Target, a phosphotransferase family protein from Nocardiaceae (possibly a single domain of it): MPGTLRACAAGSADWLVARPERFALVHGDYRLDNLLFDTRGGGTVTAVDWQTLGLGLPARDLAYFVGTALDPADRARHEDALVEQYWRALCELGVTGYTLGQCRRDYVFAMPQGPLVAVFGAAYGTPSERGDAMFAAMVRRSCAAIRELGSLAATPG

Starting design, a 65-residue minibinder: DDYINFFDLLKEIQKRKDDDDDDDDDAIRRLISRVIKHLAAIHYYFFNDDGEIDEDQIFAFIRRR

Here is the predicted structure of the unmutated complex.
Amino acid sequence: MPGTLRACAAGSADWLVARPERFALVHGDYRLDNLLFDTRGGGTVTAVDWQTLGLGLPARDLAYFVGTALDPADRARHEDALVEQYWRALCELGVTGYTLGQCRRDYVFAMPQGPLVAVFGAAYGTPSERGDAMFAAMVRRSCAAIRELGSLAATPG
Amino acid sequence: DDYINFFDLLKEIQKRKDDDDDDDDDAIRRLISRVIKHLAAIHYYFFNDDGEIDEDQIFAFIRRR
């Protein structure tokens, strides 16, 4: 874990600016804690805490959500289907010229979003027992994903 | 309020005693699928006709939510 985290930080500048032709709006902290669910039938989801909004590869939000929300075994079991669901939803909305293969490569490439957000939060956040536990789980899950997927050697699609 | 966070929603689902674990897994899977579709919609709506970011559309979208 410490070696993986250090490597993510060392490469973060190049990682942030890769593939600018496919930049979109990135929420930047798209995790379950920042989502609200409408309890009415057919209910919508809404995101809160747009303080980290920026430009970048949209796969950063996808990788962050999948890589921090699920324990490593569950992530490994489900991630291929979740990435395909995301890609299919983009296609159904009208996106063209973006293949599932590119989307999967972007997802793998973007996995450092998790450790980088956690490092930033630890450096500038107020420590608390609950916050520290959440931070540790996010780092553990996302660093495991980085190692298992080879994210530090990956290139965007 | 008509909106609740994921963890409170999950608690409501899990309060229903159910001998079949598949029902709980299906409910969680459906919630995750709703999140994935929502994320795709967020990313799609921020492009303009030239494939560039449309900041005015971004702020209008956020304000509606």

The site combined a largely hydrophobic helical surface of the target, including Phe65, Leu82, Tyr86 and Leu90, with neighbouring strands and loops. The binder's second helix lay across this surface and reached target Tyr30 and Asp61. A short binder strand paired with the target backbone at Phe37, and the third helix rested against target Leu25 and Trp50. All structures and binding effects here were computed rather than measured, and may be mistaken.

Each variant was built on and compared with the reference, meaning the best design up to that point, initially the starting design.

## Variant 1: Y3R, H43V, F46K

Together, Y3R, H43V and F46K were expected to reduce affinity. In the second helix, binder His43 had hydrogen bonded to target Asp61 and Tyr86, whereas valine offered only nonpolar contact. Lysine at 46 lost the phenylalanine's contact with target Leu25, and arginine in the strand traded contact with target Asp38 for a hydrogen bond to Thr46. Any of these losses could have mattered, and the starting design remained the reference.

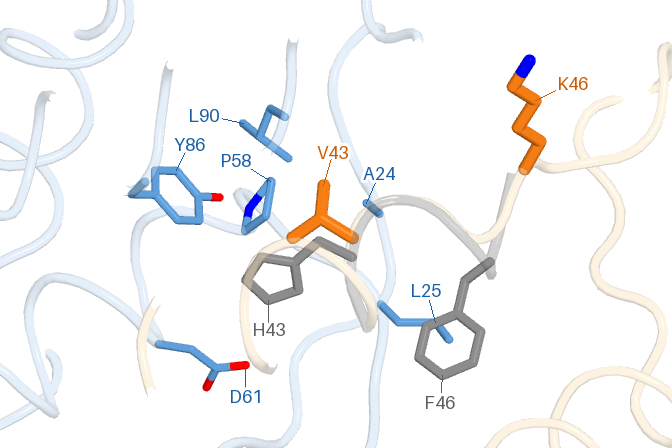
H43V and F46K with target Leu25, Asp61 and Tyr86, showing old side chains in gray, new ones in orange and target residues in blue. Only one of the repeated predictions is pictured each time, with dashes for its possible hydrogen bonds; the text counts only contacts that most of the models share.

## Variant 2: F47W

The F47W variant was predicted to bind more tightly. In the loop after the second helix, phenylalanine had touched target Ala24. Tryptophan instead reached target Arg22, Pro58, Leu90, Val95 and Tyr98, suggesting that its larger ring filled a mostly hydrophobic recess that the smaller one had left open. F47W was carried forward.

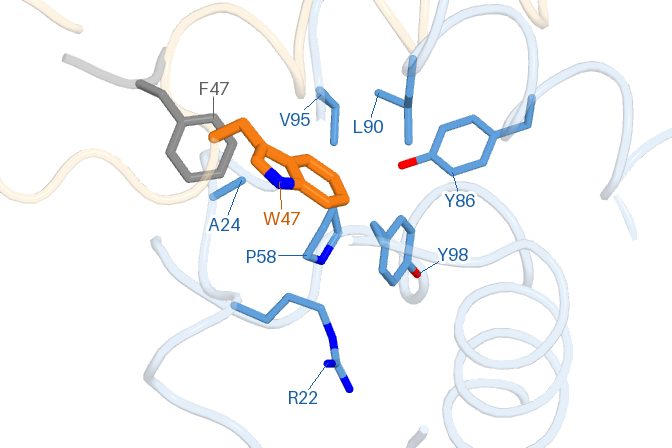
F47W among target Arg22, Ala24, Pro58, Leu90, Val95 and Tyr98.

## Variant 3: H43Y, F46L, R65D

With H43Y, F46L and R65D, the design was predicted to bind far worse. It could not be placed reliably on the target, so its new contacts were unknown. Tyrosine may have been too long for the space where binder His43 met target Asp61 and Tyr86. However, the variant also removed an aromatic ring beside target Leu25 and reversed the charge of the binder's last side chain. None was kept.

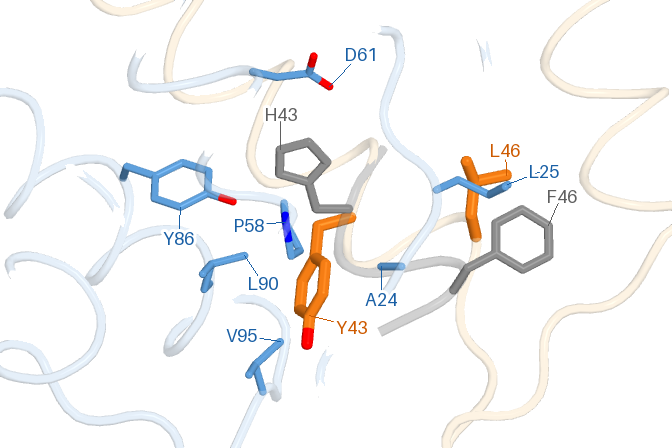
H43Y and F46L with target Leu25, Pro58, Asp61 and Tyr86.

## Variant 4: K37I, L39W, F46L

Combining K37I, L39W and F46L was expected to give a much weaker binder, and the reference stood. No dependable bound arrangement emerged. Binder Leu39, in the second helix, had been surrounded by target Tyr30, Asp61, Leu62 and Tyr86, where tryptophan plausibly lacked room. Binder Lys37 had only grazed target Ala89, but neither its replacement nor F46L could be excluded as a cause.

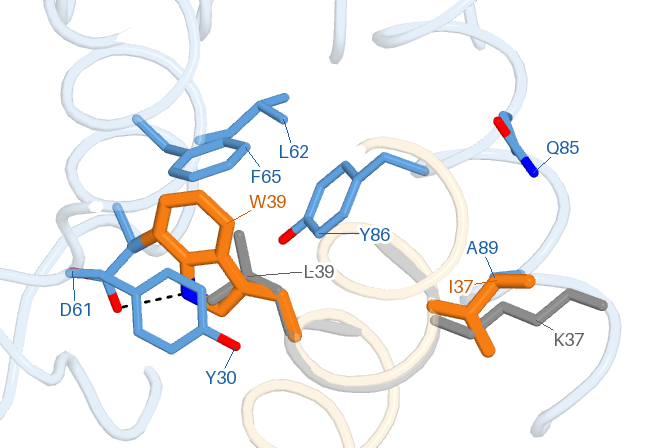
L39W and K37I with target Tyr30, Leu62, Tyr86 and Ala89.

## Variant 5: L10H, R65H

The pair L10H and R65H was expected to enhance affinity. The binder's terminal arginine had just brushed target Thr46. Histidine lay against target Trp50, while its backbone hydrogen bonded to target Thr46 and Ala47. Position 10, in the first helix, had no lasting contact before or after. A compact ring helping to anchor the tail was thus the likelier explanation, although neither substitution was tried alone. Both entered the reference.

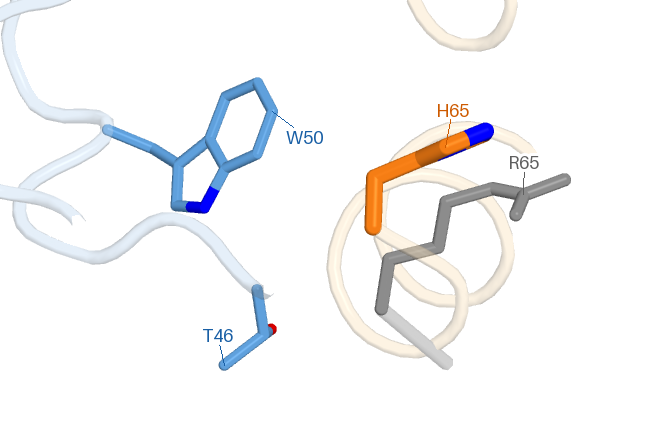
R65H beside target Thr46 and Trp50.

## Variant 6: N48K

N48K gave a variant predicted to bind more weakly. Lysine preserved this binder loop's backbone pairing with target Phe23 and leaned against that residue, but lost the hydrogen bond from the asparagine side chain to its backbone. Binder contacts with target Thr46 and Leu53 also dropped away. The short amide apparently suited this backbone edge better than a long charged chain, and it was retained.

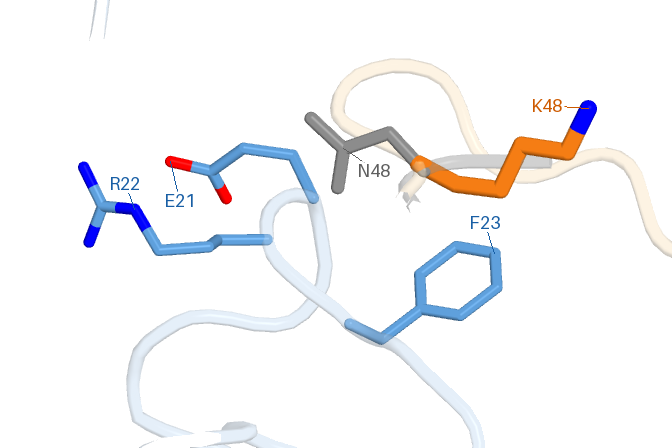
N48K next to target Glu21, Arg22 and Phe23.

## Variant 7: I32V, L39F, H65Y

I32V, L39F and H65Y were expected to reduce affinity greatly and were dropped. Valine still met target Phe65 and Leu82. Phenylalanine kept the leucine's partners and added target Phe65, but binder Ile36 and Ala40 lost contacts nearby, as though the ring had nudged the second helix out of place. At the tail, tyrosine gave up target Trp50 and the backbone bond to Thr46. The share of each substitution was unresolved.

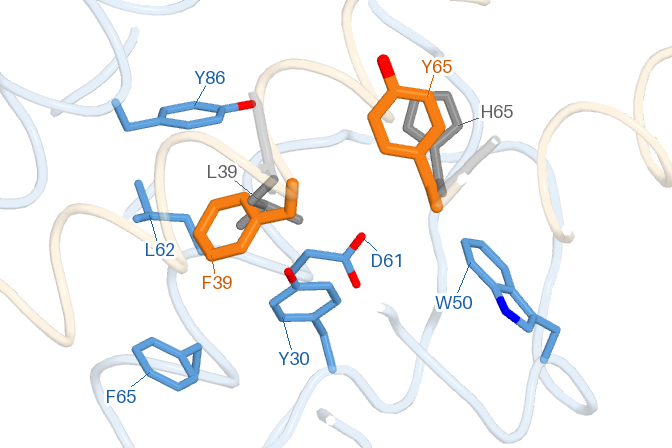
L39F and H65Y with target Tyr30, Trp50, Phe65 and Tyr86.

## Variant 8: D2L, Y44L, I62V

The variant carrying D2L, Y44L and I62V was predicted to bind worse. Leucine at 2 kept the backbone bonds to target Thr39 but could not replace the salt bridge to Arg40. Late in the second helix, leucine at 44 lost the tyrosine's hydrogen bond to the target Leu93 backbone and its reach to Gly94 and Val95. Valine at 62 still touched target Trp50. Several losses may have added up, and the reference was unchanged.

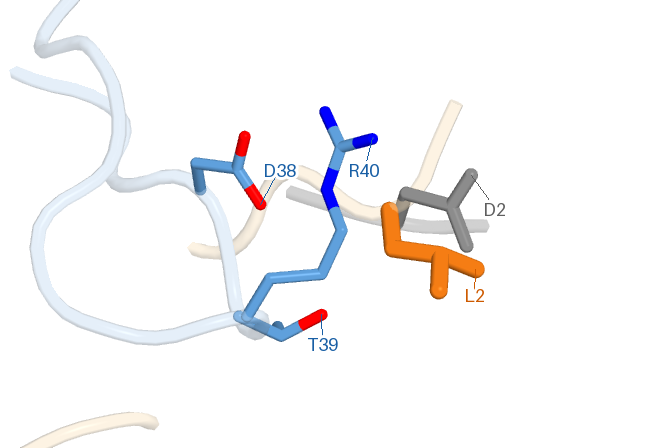
D2L near target Asp38, Thr39 and Arg40.

## Variant 9: D2E

D2E left predicted affinity about the same and was not adopted. Glutamate maintained the backbone bonds to target Thr39 but, despite its charge, lost the salt bridge to Arg40. Elsewhere, binder Ser33 gained a hydrogen bond to target Gln85. Either the salt bridge contributed little, as is common near flexible chain ends, or its loss was offset.

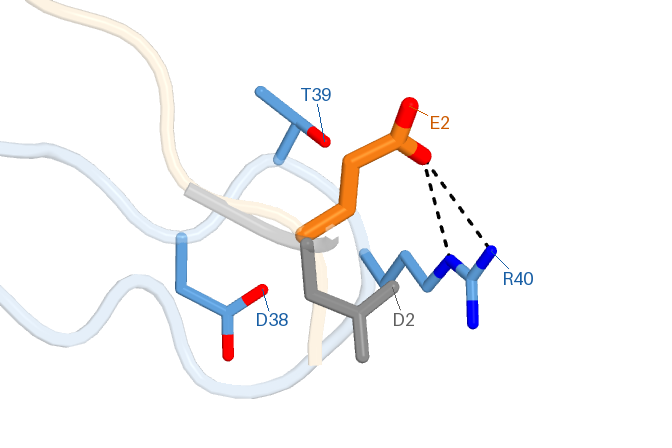
D2E alongside target Asp38, Thr39 and Arg40.

## Variant 10: D50E

With D50E, the design was predicted to bind about as well as the reference. Both acids made only glancing contact with target Phe23 from a binder loop, so the extra methylene probably had little to act on. Aspartate stayed.

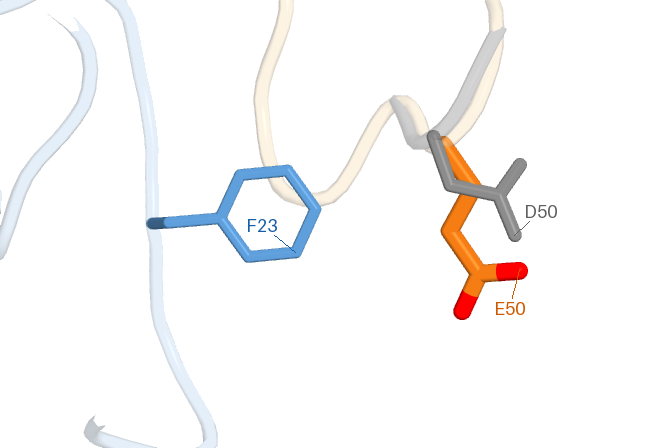
D50E with target Phe23.

## Variant 11: Y3W, F7Y, F59E

Introducing Y3W, F7Y and F59E was expected to produce a stronger binder. In the first helix, Phe7 had only skimmed target Arg130. Tyrosine settled against target Leu32, Asp33, Arg130 and Met134, a mixed surface plausibly suited to a ring with a polar tip, and formed a backbone hydrogen bond with that leucine. Nearby, binder Asn5 and Phe6 gained hydrogen bonds to target Asp33 and Leu35, respectively.

Tryptophan at 3 kept the same target partners, Leu36, Phe37, Asp38 and Thr46, while position 59 in the third helix stayed out of steady contact. The contacts pointed toward F7Y, but no variant isolated it. All three were carried forward.

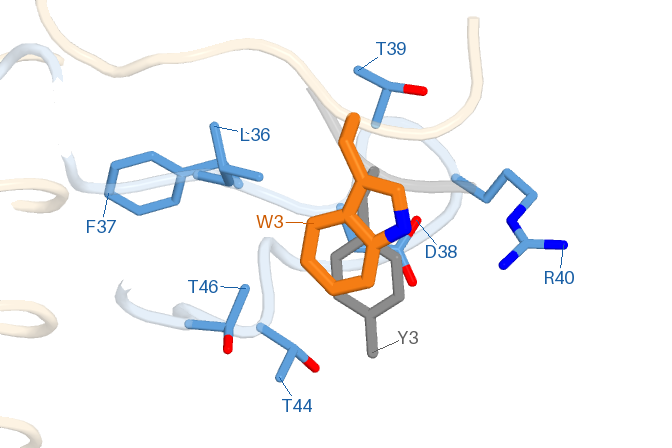
Y3W with target Leu36, Phe37, Asp38 and Thr46.

## Variant 12: D2E, I32L

Pairing D2E with I32L was expected to reduce affinity, so neither was kept. Glutamate this time formed a salt bridge with target Arg40, and leucine added target Leu70 to the isoleucine's partners, Phe65 and Leu82. However, binder Asn5, Tyr7 and Asp8 lost interactions with target Asp33, Met134 and Arg130, respectively. Since D2E alone had been neutral in an earlier reference, the altered branching at binder position 32 was the likelier cause.

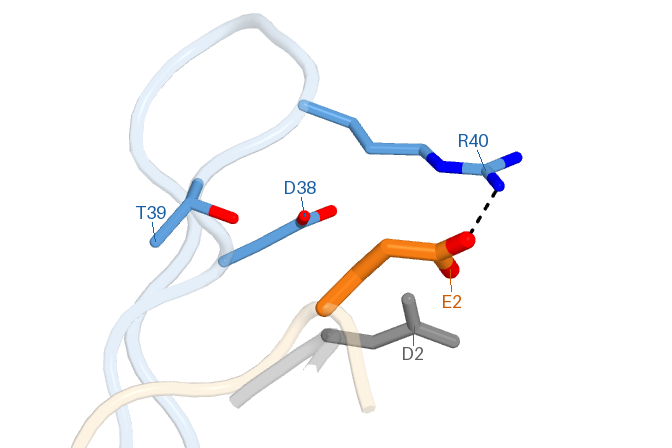
D2E with target Asp38, Thr39 and Arg40.

## Variant 13: F46V

On its own, F46V yielded a design predicted to bind more weakly. Valine still touched target Leu25 and even gained a backbone hydrogen bond with it. Yet binder Trp47 lost contact with target Arg22, and binder Asn48 lost its side-chain bond to target Phe23. The aromatic ring may have helped to position the following loop, and it remained in the reference.

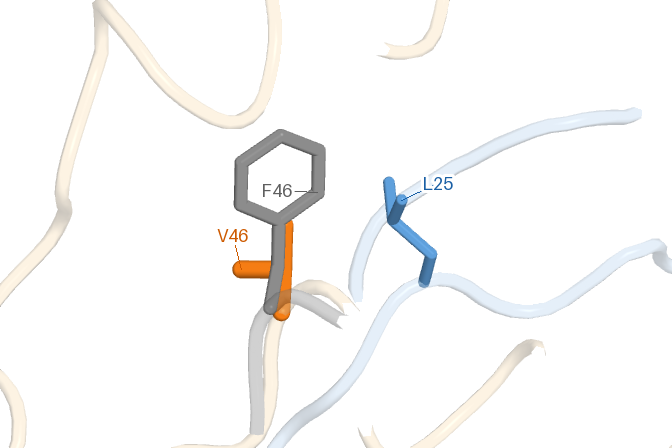
F46V beside target Leu25.

## Variant 14: I32L, I62V

The combination of I32L and I62V was predicted to bind worse and was set aside. Leucine retained target Phe65 and Leu82, though binder Tyr7 again lost target Met134. In the third helix, the shorter valine kept target Trp50 but no longer reached Leu53. Both substitutions had appeared in other variants with weaker predicted binding, so either might have loosened the fit.

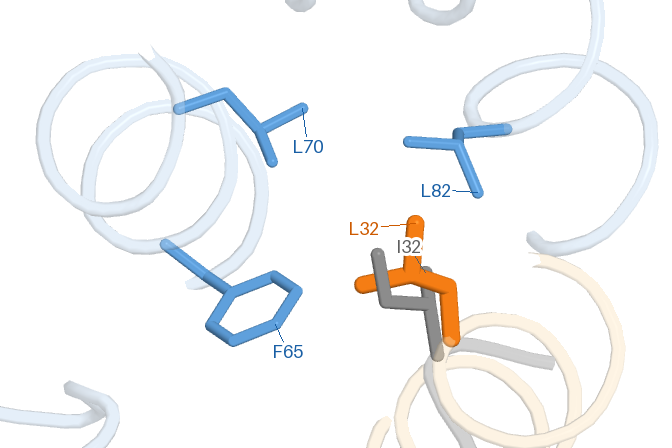
I32L with target Phe65, Leu70 and Leu82.

## Variant 15: R30F, V35I, Q57D

A weaker binder was expected from R30F, V35I and Q57D, and the reference held. Binder positions 30 and 57 had no persistent target contact before or after. Isoleucine at 35 kept target Tyr30, Leu35 and Phe65 but lost Val45, while binder Phe6 shifted from target Leu32 and Phe65 toward Leu36 and Val45. The added methyl group may have crowded this junction of the binder's helices, though indirect effects of the other substitutions remained possible.

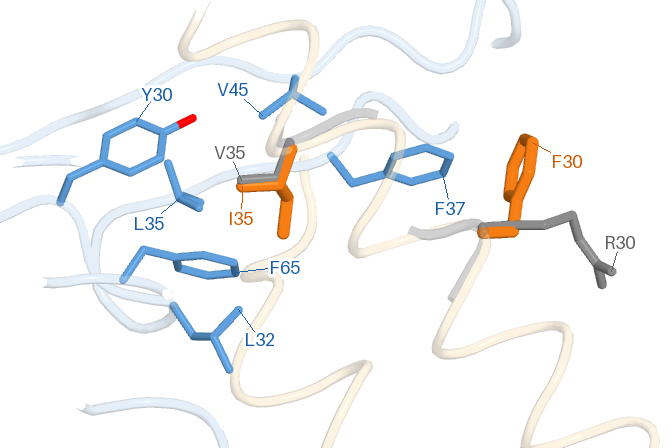
V35I and R30F with target Tyr30, Leu35, Val45 and Phe65.

## Variant 16: I32V, I36F, Y44F

With I32V, I36F and Y44F, all in the second helix, the design was predicted to bind far more weakly. Valine lost target Phe65 and scarcely reached Leu82. Phenylalanine at 36 exchanged target Gln85 for Leu62 and Leu82, perhaps intruding on its neighbour's space. Phenylalanine at 44 kept the ring contacts but lacked the hydroxyl that had bonded to the target Leu93 backbone. These effects could not be separated, and none of the substitutions was kept.

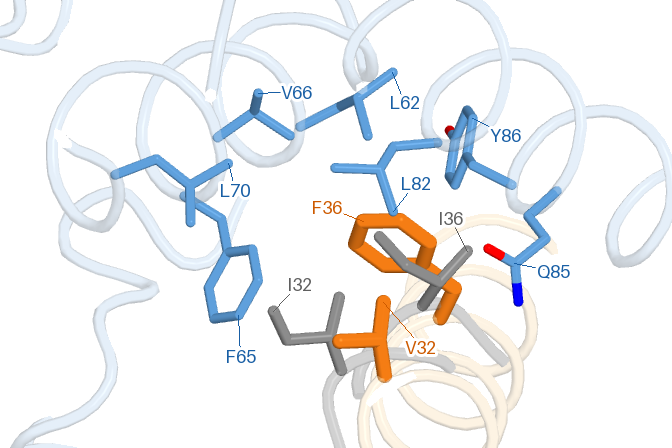
I36F and I32V among target Leu62, Phe65, Leu82, Gln85 and Tyr86.

## Final design and target preferences

The best design overall was variant 11: DDWINFYDLHKEIQKRKDDDDDDDDDAIRRLISRVIKHLAAIHYYFWNDDGEIDEDQIEAFIRRH

It carried Y3W, F7Y, L10H, F47W, F59E and R65H, and was predicted to bind far more tightly than the starting design.

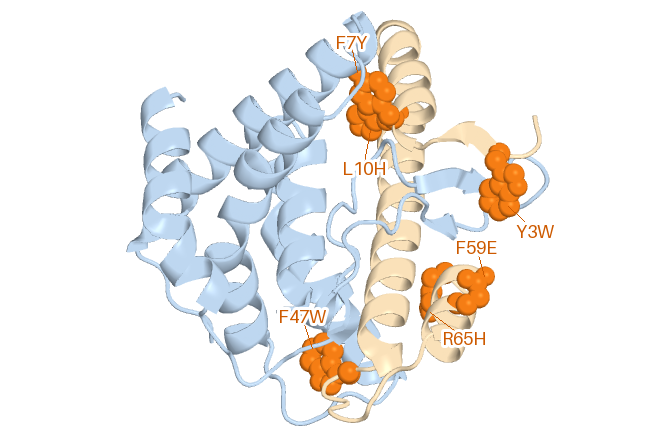
The whole final complex, with the target in pale blue, the binder in pale orange and side chains that differ from the start as orange spheres.

The predictions favored a second helix with closely fitted aliphatic side chains, binder Ile32, Val35, Ile36 and Leu39, against the surface around target Phe65 and Tyr86. Beside them, polar rings supplied hydrogen bonds: binder His38 to target Tyr30, His43 to target Asp61 and Tyr86, and Tyr44 to the target Leu93 backbone.

Around this core, the clearest preferences came from single substitutions: phenylalanine at binder position 46, tryptophan at 47 and asparagine at 48. Tyrosine at 7 and histidine at 65 were favored within combinations, where each accompanied new backbone hydrogen bonds to the target. Positions 2 and 50 accepted either acid when changed alone.

The predictions disfavored variants that put aromatic bulk at binder position 36 or 39, reshaped the aliphatic side chains at 32, 35 or 62, or replaced His43 or Tyr44, although all of these changes came with other substitutions. Overall, they favored preserving the central helix's fit and extending contact at its edges with well-placed rings and backbone pairing.